Client: The target is a nuclear transport factor 2 family protein from Oxalobacteraceae: MKIVFSFAVLTCSLLLSLHQPASAENTGVSEKQVGKIIGQFQDAIKNKDIAGFMGLFLREDVTWTAAYTDASVERYNASIKNTKEPLATRVQAGGSPRKFIESIAKNKAPQSEIFSNVRIDTDGDIAHVWFDYTFMVGTYKSAWGKESWQLVRTETGWKISAVTWSSEENPVQPDA

The starting binder is a nanobody: EVQLVESGGGLVQAGGSLRLSCVASGIDIGNKSLAWYRQPPGNERDWVATIRVFEKFYADSVKGRFTVSRDNAKNTLYLQMNSLEPEDTATYYCWDRFRDIWGQGTLVTVSS

Predicted structure:
């Protein structure tokens, strides 16, 4: 009666072998490819490269949404007290990647984003990126926060399908 | 020093158009919230339009007729005013909220 228990062990080993993740090698390649997209994003901003920037996105109307900090919203609304201007709200959803890069390309000032603490999660088919950012105008830290990307792998490579970020506006004005 | 200088005001017939300019110096307007206000003769200064980083907002009285925009290369804020009405007669000011700085204004007179 010992033969029945031996089949249970072999069956578990075969099931684990059939569920072997191909993902470690594929995920490592995908992490490097997504890492390249991050660098291209930063370079396109620095170089004011509209075509290069837009090429990173799945399409024109991807999610492009900011959430402002409570402190930034409160400072803004204090400045428009007693006016008829609509109060600022926490969510800005009227932007797009194209509006963003076109604004940068038209601006004479050097502009860049500095990323840190970058985390990439992927199964080789989709990816999520999470990082700290600082948006620079020359040497001035204009805004900072957290940024999140969703990406999908297409026949032509990885594409950004959604961008959301938090934004703390620098309360200290740049030097004149 | 930071300065805002408006121009482009003048006399125009009702139904006509004008474009106002606000040239900034001493600041970079490219990522700033900037606004247009107007002061009709004998009245309080009133909000007209705001451009924020991504969005534009308009007073109900000017929606569909006025457009705010900026040209970062020229460091200039614009107000395109179409289908002008006599009630649009005012001195128009640009405002940098961050620094609480106003321009000196430009007069627009709309004749009937």
């Amino acid at each position: 009666m010992k033969i029945v228990f031996s089949f249970a062990v072999l069956t578990c080993s075969l099931l684990l072998s059939l569920h072997q993740p191909a993902s470690a090698e594929n995920t490592g390649v995908s992490e490097k490819q997504v890492g390249k997209i991050i660098g291209q994003f930063q370079d396109a901003i620095k170089n004011k490269d509209i075509a290069g920037f837009m090429g990173l996105f799945l399409r024109e109307d991807v999610t492009w949404t900011a959430a402002y900090t409570d402190a930034s919203v409160e400072r803004y609304n204090a400045s428009i007290k007693n006016t008829k201007e609509p109060l600022a709200t926490r969510v800005q959803a009227g932007g797009s990647p194209r509006k963003f890069i076109e604004s940068i390309a038209k601006n004479k000032a050097p502009q860049s984003e500095i990323f840190s603490n970058v985390r990439i999660d992927t199964d080789g088919d989709i990816a999520h990126v999470w990082f700290d950012y600082t948006f620079m105008v020359g040497t001035y830290k204009s805004a900072w926060g957290k940024e999140s990307w969703q990406l999908v792998r297409t026949e032509t490579g990885w594409k950004i399908s959604a961008v959301t970020w938090s934004s703390e506006e620098n309360p200290v004005q740049p030097d004149a | 020093e930071v300065q805002l200088v408006e121009s482009g005001g003048g006399l125009v017939q009702a139904g006509g158009s004008l474009r106002l300019s606000c040239v900034a110096s001493g600041i970079d307007i490219g990522n700033k919230s900037l606004a247009w206000y107007r002061q009709p003769p004998g009245n309080e200064r009133d909000w007209v339009a705001t451009i924020r980083v991504f969005e534009k907002f308009y007073a109900d009285s000017v929606k569909g007729r006025f457009t705010v925009s900026r040209d970062n290369a020229k460091n200039t804020l614009y107000l395109q005013m179409n289908s002008l009405e006599p009630e649009d007669t005012a001195t128009y000011y640009c405002w940098d909220r961050f620094r609480d700085i106003w321009g000196q204004g430009t007069l627009v007179t709309v004749s009937s």

How does it sit?

Consultant: Nothing here comes from an assay; structures and binding effects are all predictions. Numbering is sequential along each chain, not by antibody convention. The binder's CDR2 and framework meet the target's Thr83–Ala88 loop, where binder Arg52 and CDR3's Arg97 form salt bridges with target Glu85. CDR1 and CDR3 touch the target helix carrying Tyr76, and CDR3 also reaches the target's Pro171–Pro174 loop.

Client: Consider the binder mutation Tyr58Glu, at a CDR2 position with no lasting target contact. Does it raise, lower, or preserve binding?

Consultant: It is predicted to preserve it. Glutamate makes no lasting contact either, which probably explains why. The starting design remains the template, our running best.

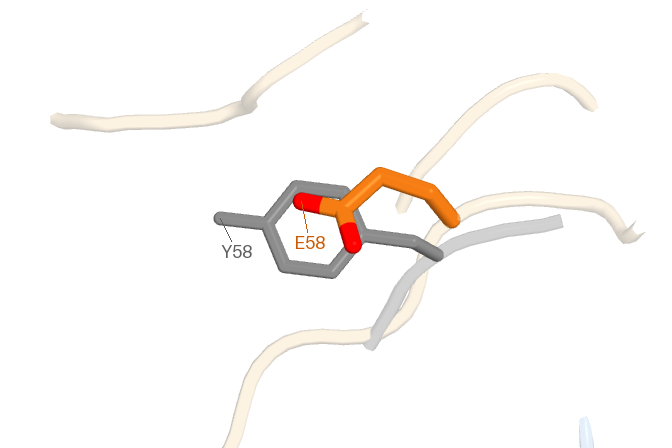
Tyr58Glu, with the old side chain gray and the new orange; target residues, blue in other close-ups, are too distant to draw. Here and below, any dashes link polar atoms that lie close in one sampled model; only those that persist from model to model count as bonds in the text.

Client: In CDR1, Asp28 grazes target Asn107, Ala109 and Val137. How does Asp28Ser compare with the template in affinity?

Consultant: It is predicted to fall far short, with no reliable placement on the target. Those light contacts don't explain so large a loss.

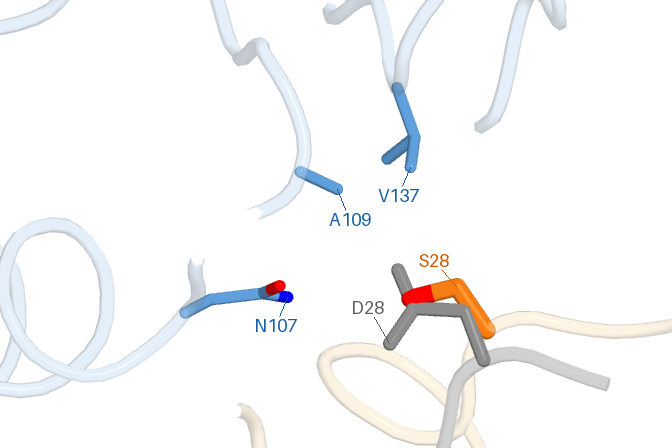
Asp28Ser beside target Asn107, Ala109 and Val137.

Client: Binder Ser33 and Arg52 both hydrogen-bond to target Tyr76, and Arg52 also holds target Glu85, Pro86 and Ala88. Does Ser33Asn with Arg52Phe lose or gain affinity?

Consultant: Neither, as modelled, so the template stays. Asn33 only brushes target Tyr76, while Phe52 lies against target Tyr76, Ala88 and Gln92. The binder shifts and its Tyr37 gains a hydrogen bond to target Glu85, perhaps offsetting the lost salt bridge.

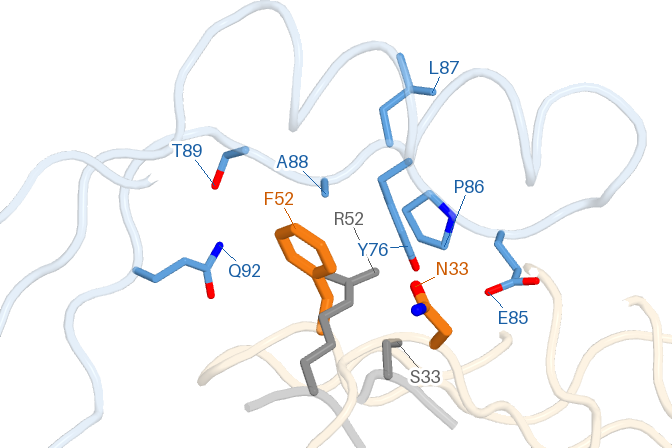
Ser33Asn and Arg52Phe with target Tyr76, Glu85, Ala88 and Gln92.

Client: At those same positions, what do Ser33Lys and Arg52Val do to the strength of the complex?

Consultant: They greatly weaken it in the prediction, leaving no trustworthy pose. Valine cannot form arginine's salt bridge, and lysine may crowd target Tyr76, but this trial cannot apportion blame.

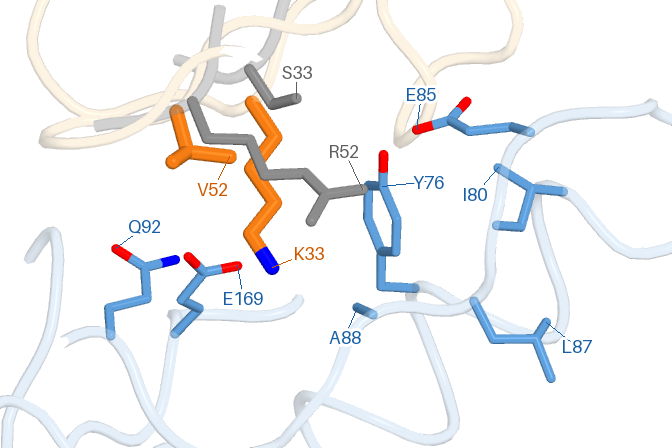
Ser33Lys and Arg52Val with target Tyr76, Ile80 and Glu85.

Client: Binder Arg97 contacts target Tyr76, Ser79, Ile80 and Glu85, while binder Arg99 hydrogen-bonds to target Gln173 and Pro174. Would I regret ordering Arg97Lys with Arg99Lys?

Consultant: Probably; predicted binding gets far worse, and the placement is uncertain. Both charges survive, so side-chain shape or hydrogen-bond geometry presumably matters at one or both positions.

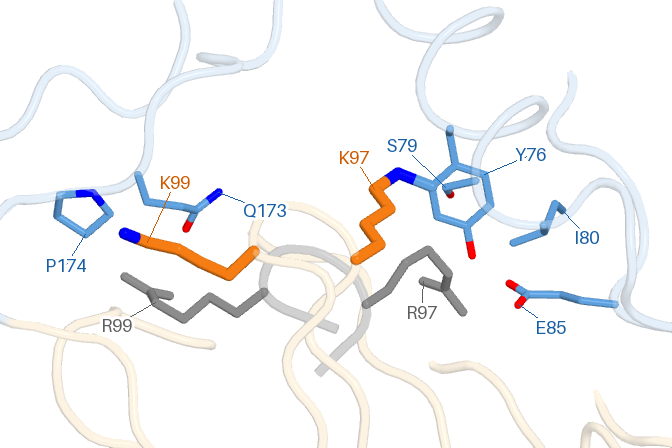
Arg97Lys and Arg99Lys with target Tyr76, Glu85, Gln173 and Pro174.

Client: Would Arg97Pro, replacing the arginine that touches the helix and target Glu85, make the binder better?

Consultant: Probably, yes; predicted binding improves, and this becomes the template. Pro97 rests on target Tyr76 and the pose shifts. Binder Lys32 gains a salt bridge to target Glu169, while binder Asp46 loses one to target Lys84. Proline restricts the backbone and may hold CDR3 in a favorable shape.

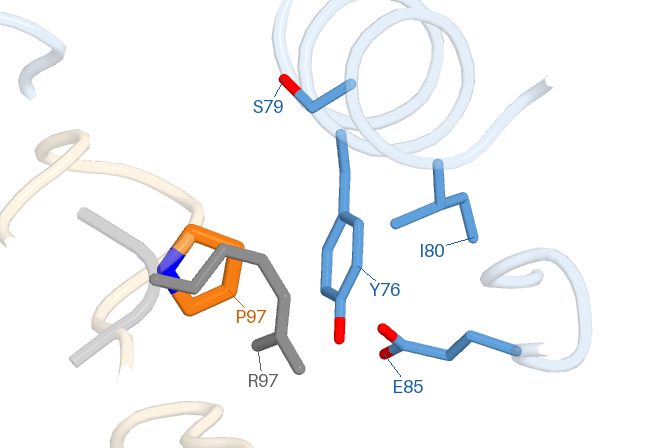
Arg97Pro with target Tyr76, Ser79, Ile80 and Glu85.

Client: Binder Arg52 now pairs with target Glu85, touches Ala88, and hydrogen-bonds to the target's Tyr76 and Pro86–Leu87 backbone. Consider Arg52Phe alone. Does it raise, lower, or preserve binding?

Consultant: It sharply lowers predicted binding, and no dependable pose emerges. Phenylalanine cannot supply those polar bonds. Its earlier tolerance came alongside binder Asn33 and Arg97, so the surroundings seem to matter.

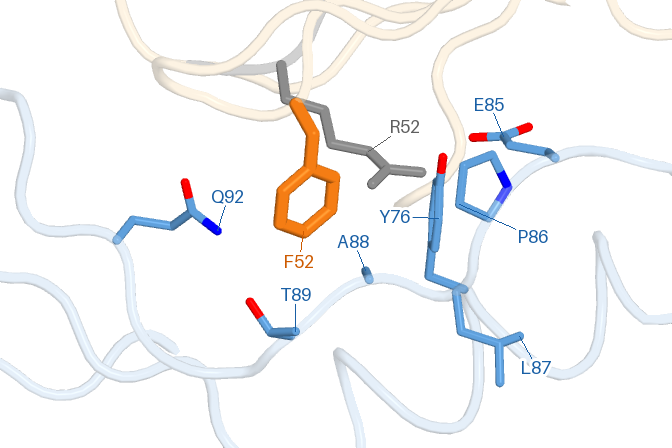
Arg52Phe with target Tyr76, Glu85, Pro86 and Leu87.

Client: How does Arg52Ser, at that same loop contact, compare with the template?

Consultant: Its computed affinity falls far short, with no settled placement. Serine can hydrogen-bond, but is probably too short to span the target's helix and loop.

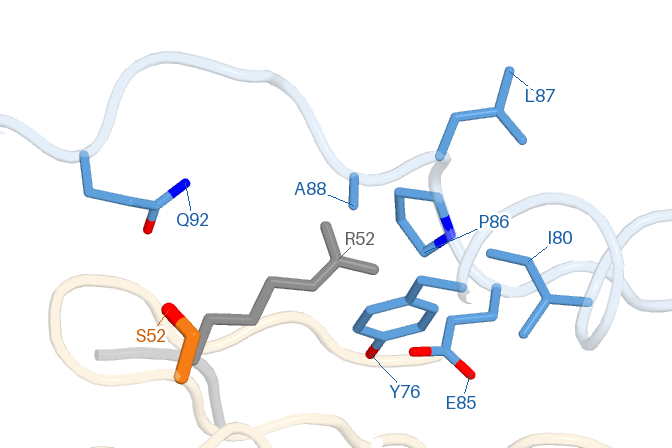
Arg52Ser laid onto the earlier design's pose, with target Tyr76, Glu85 and Pro86.

Client: Does Arg52Tyr, facing the same partners, lose or gain affinity?

Consultant: It is expected to lose a great deal, and its pose is unresolved. One hydroxyl on a rigid ring apparently cannot replace arginine's charge and several hydrogen-bond donors here.

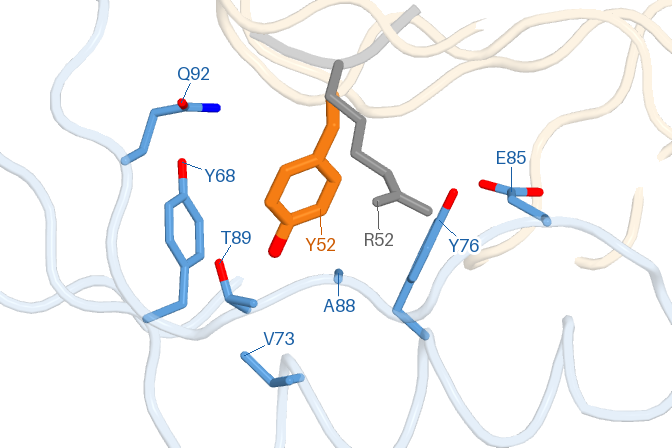
Arg52Tyr with target Tyr68, Tyr76, Glu85 and Gln92.

Client: Binder Arg99 now leans on target Tyr140, its backbone bonding to target Gln173. What does Arg99Asn do to the complex?

Consultant: It weakens the modelled complex severely, leaving no credible pose. Asparagine may be too short to cover this patch.

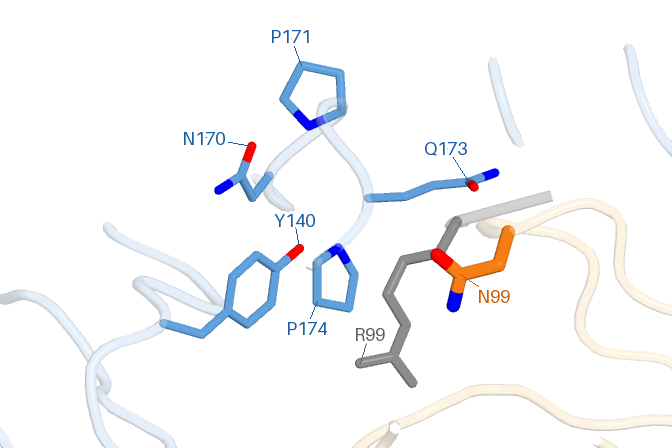
Arg99Asn with target Tyr140, Pro171 and Gln173.

Client: Binder Pro97 sits against target Tyr76. Is Pro97Lys something I'd regret ordering?

Consultant: Probably; predicted binding gets much worse, without a reliable pose. Lysine may offer neither proline's rigidity nor arginine's hydrogen-bond network.

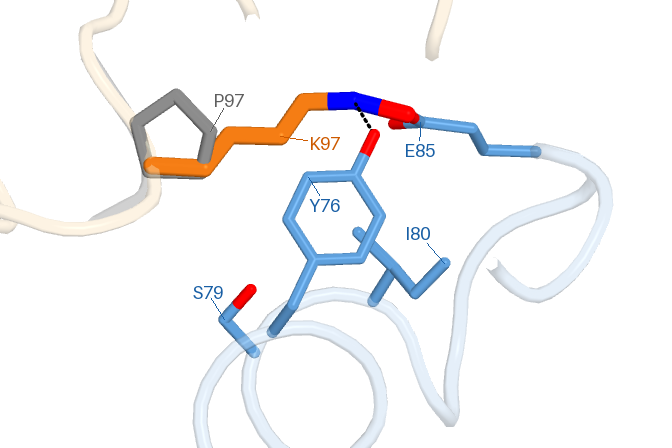
Pro97Lys with target Tyr76, Ser79, Ile80 and Glu85.

Client: Would Arg52Val alone, replacing the partner of target Glu85, make the binder better?

Consultant: Probably not; it looks far worse in the prediction and cannot be placed with confidence. A short nonpolar side chain likely leaves the target loop's polar groups unpartnered.

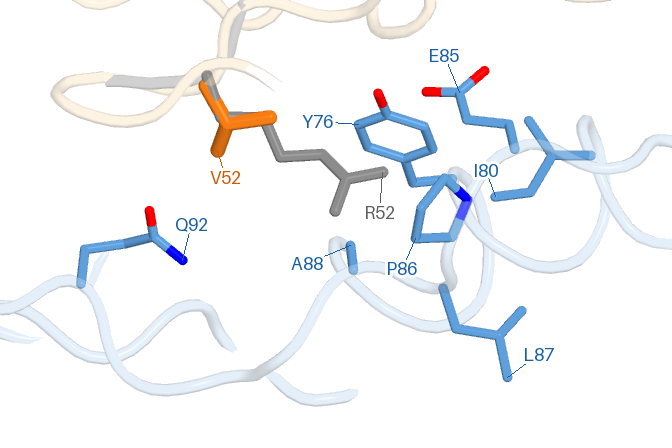
Arg52Val laid onto the earlier design's pose, with target Glu85, Pro86 and Leu87.

Client: In CDR1, Asn31 hydrogen-bonds to target Ser103. Does Asn31Phe raise, lower, or preserve binding?

Consultant: It raises predicted binding and joins Pro97 in the template. Phe31 nestles against the target's helical Phe100, Ser103 and Ile104, and Phe135 on a strand. This largely hydrophobic patch plausibly suits an aromatic ring better than a small amide.

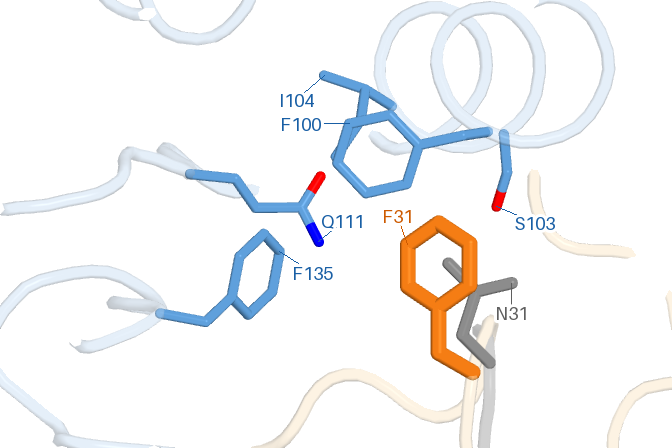
Asn31Phe with target Phe100, Ser103, Ile104 and Phe135.

Client: In CDR2, Phe54 lies along target Ala93, Gly94 and Gly95. How does Phe54Leu compare with the template?

Consultant: It falls short in predicted affinity. Leu54 keeps target Ala93 and Gly94 but misses Gly95, and binder Phe31 loses target Ile104 and Phe135. A flat ring may cover this glycine-rich backbone better than a branched chain.

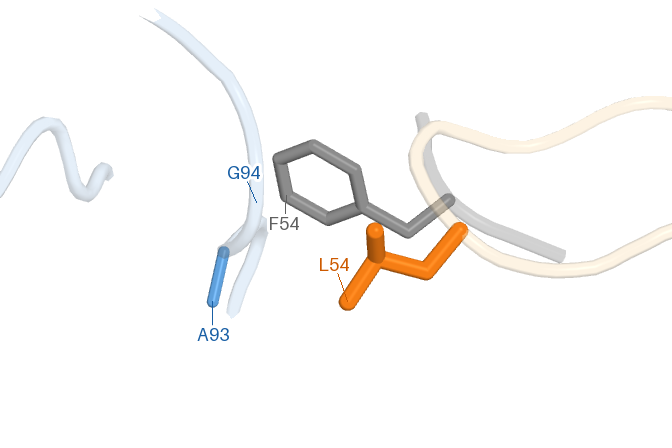
Phe54Leu, with the old binder laid onto the new pose, beside target Ala93 and Gly94.

Client: Binder Gly30 skims target Ser103, and binder Arg99 now only grazes target Tyr140, Ser142 and Asn170–Gln173. Does Gly30Asn with Arg99Phe lose or gain affinity?

Consultant: It gains predicted affinity, and both mutations enter the template. Asn30 hydrogen-bonds to the target's Ser103 backbone and Gln111, while Phe99 presses against target Pro171, Val172 and Gln173. Either the new bonds or the closer packing could help; their contributions aren't separated.

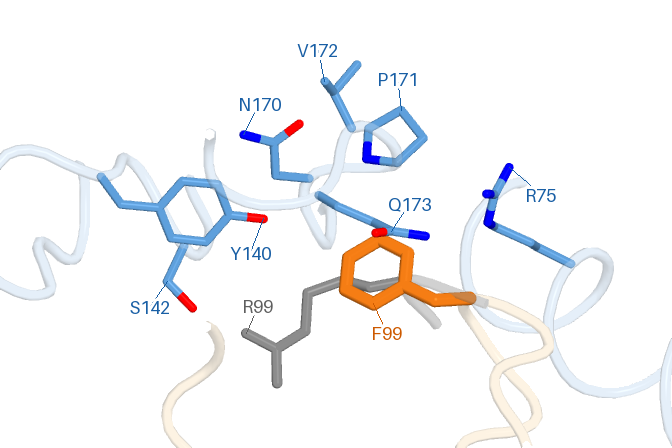
Arg99Phe with target Tyr140, Pro171, Val172 and Gln173.

Client: Binder Ile27 touches target Pro174, and binder Arg52 still holds the target's Glu85–Ala88 stretch. What do Ile27Val and Arg52His do to the strength of the complex?

Consultant: Nothing notable is predicted, so neither is kept. Val27 retains target Pro174, and His52 settles against target Tyr76 and Gln92. Ring packing may compensate for the salt bridge in this setting, though histidine isn't tried alone.

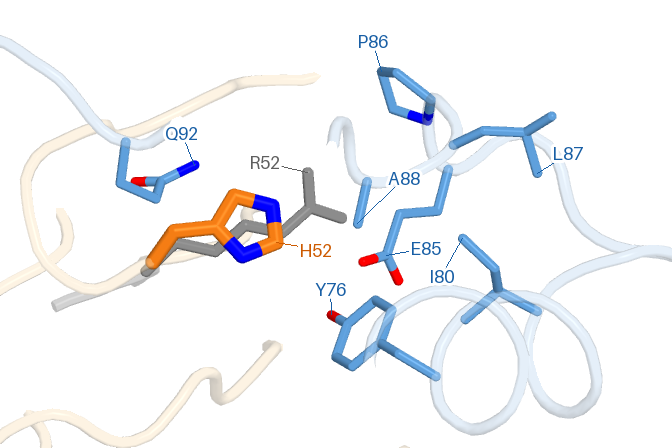
Arg52His with target Tyr76, Glu85 and Gln92.

Client: Binder Ala35 lightly touches target Glu85, while binder Phe98 contacts target Ser72, Arg75, Tyr76 and Glu169–Pro171. Would I regret ordering Ala35Gln with Phe98Gln?

Consultant: Probably; computed binding gets worse. Gln35 hydrogen-bonds to target Glu85, but binder Tyr37 loses its bonds to target Thr83 and Glu85. Gln98 bonds only to the target's Asn170 backbone. Lost aromatic packing is a plausible cause, although either mutation could contribute.

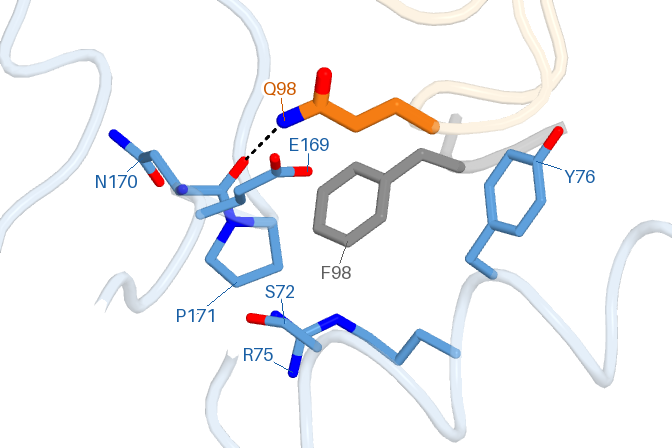
Phe98Gln with target Arg75, Tyr76, Asn170 and Pro171.

Client: Binder Phe99 covers target Pro171, Val172 and Gln173. Would Phe99Lys make the binder better?

Consultant: Probably not; predicted binding looks far worse. Lys99 hydrogen-bonds to the target's Tyr140 and Asn170 backbone and still touches Val172 and Gln173, but loses Pro171. Binder Asn30, Asp46 and Phe54 also lose contacts. The new bonds apparently cannot repay those losses.

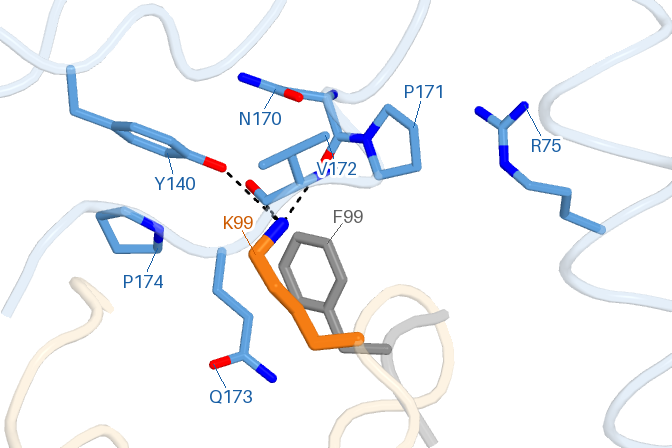
Phe99Lys with target Tyr140, Asn170, Pro171 and Val172.

Client: Which design is best overall?

Consultant: The one carrying Gly30Asn, Asn31Phe, Arg97Pro and Arg99Phe, predicted to bind far better than the start through a confidently modelled interface: EVQLVESGGGLVQAGGSLRLSCVASGIDINFKSLAWYRQPPGNERDWVATIRVFEKFYADSVKGRFTVSRDNAKNTLYLQMNSLEPEDTATYYCWDPFFDIWGQGTLVTVSS

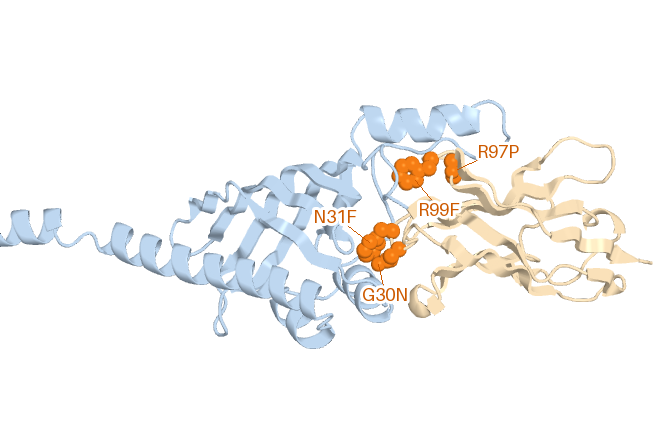
The final complex, with the target pale blue, the binder pale orange and the changed side chains as orange spheres.

Client: What does this target want from a binder?

Consultant: The predictions favor aromatic packing at several patches: binder Phe31 near target Phe100 and Phe135, binder Phe54 along the glycine-rich loop, and binder Phe99 on target Pro171–Gln173. Binder Phe98 probably belongs here too, though it changes only in a paired trial. They also favor proline at binder position 97, against target Tyr76.

Among the binder's polar residues, they favor keeping Asp28, with Asn30 a possible help. Arg52 is the safest partner for the target's Glu85 loop; rings there break even only alongside another mutation.

They disfavor lysine at binder positions 97 and 99, asparagine at 99, serine at 28, small side chains at 52 and leucine at 54. Preserving charge or adding a hydrogen bond does not by itself protect predicted binding.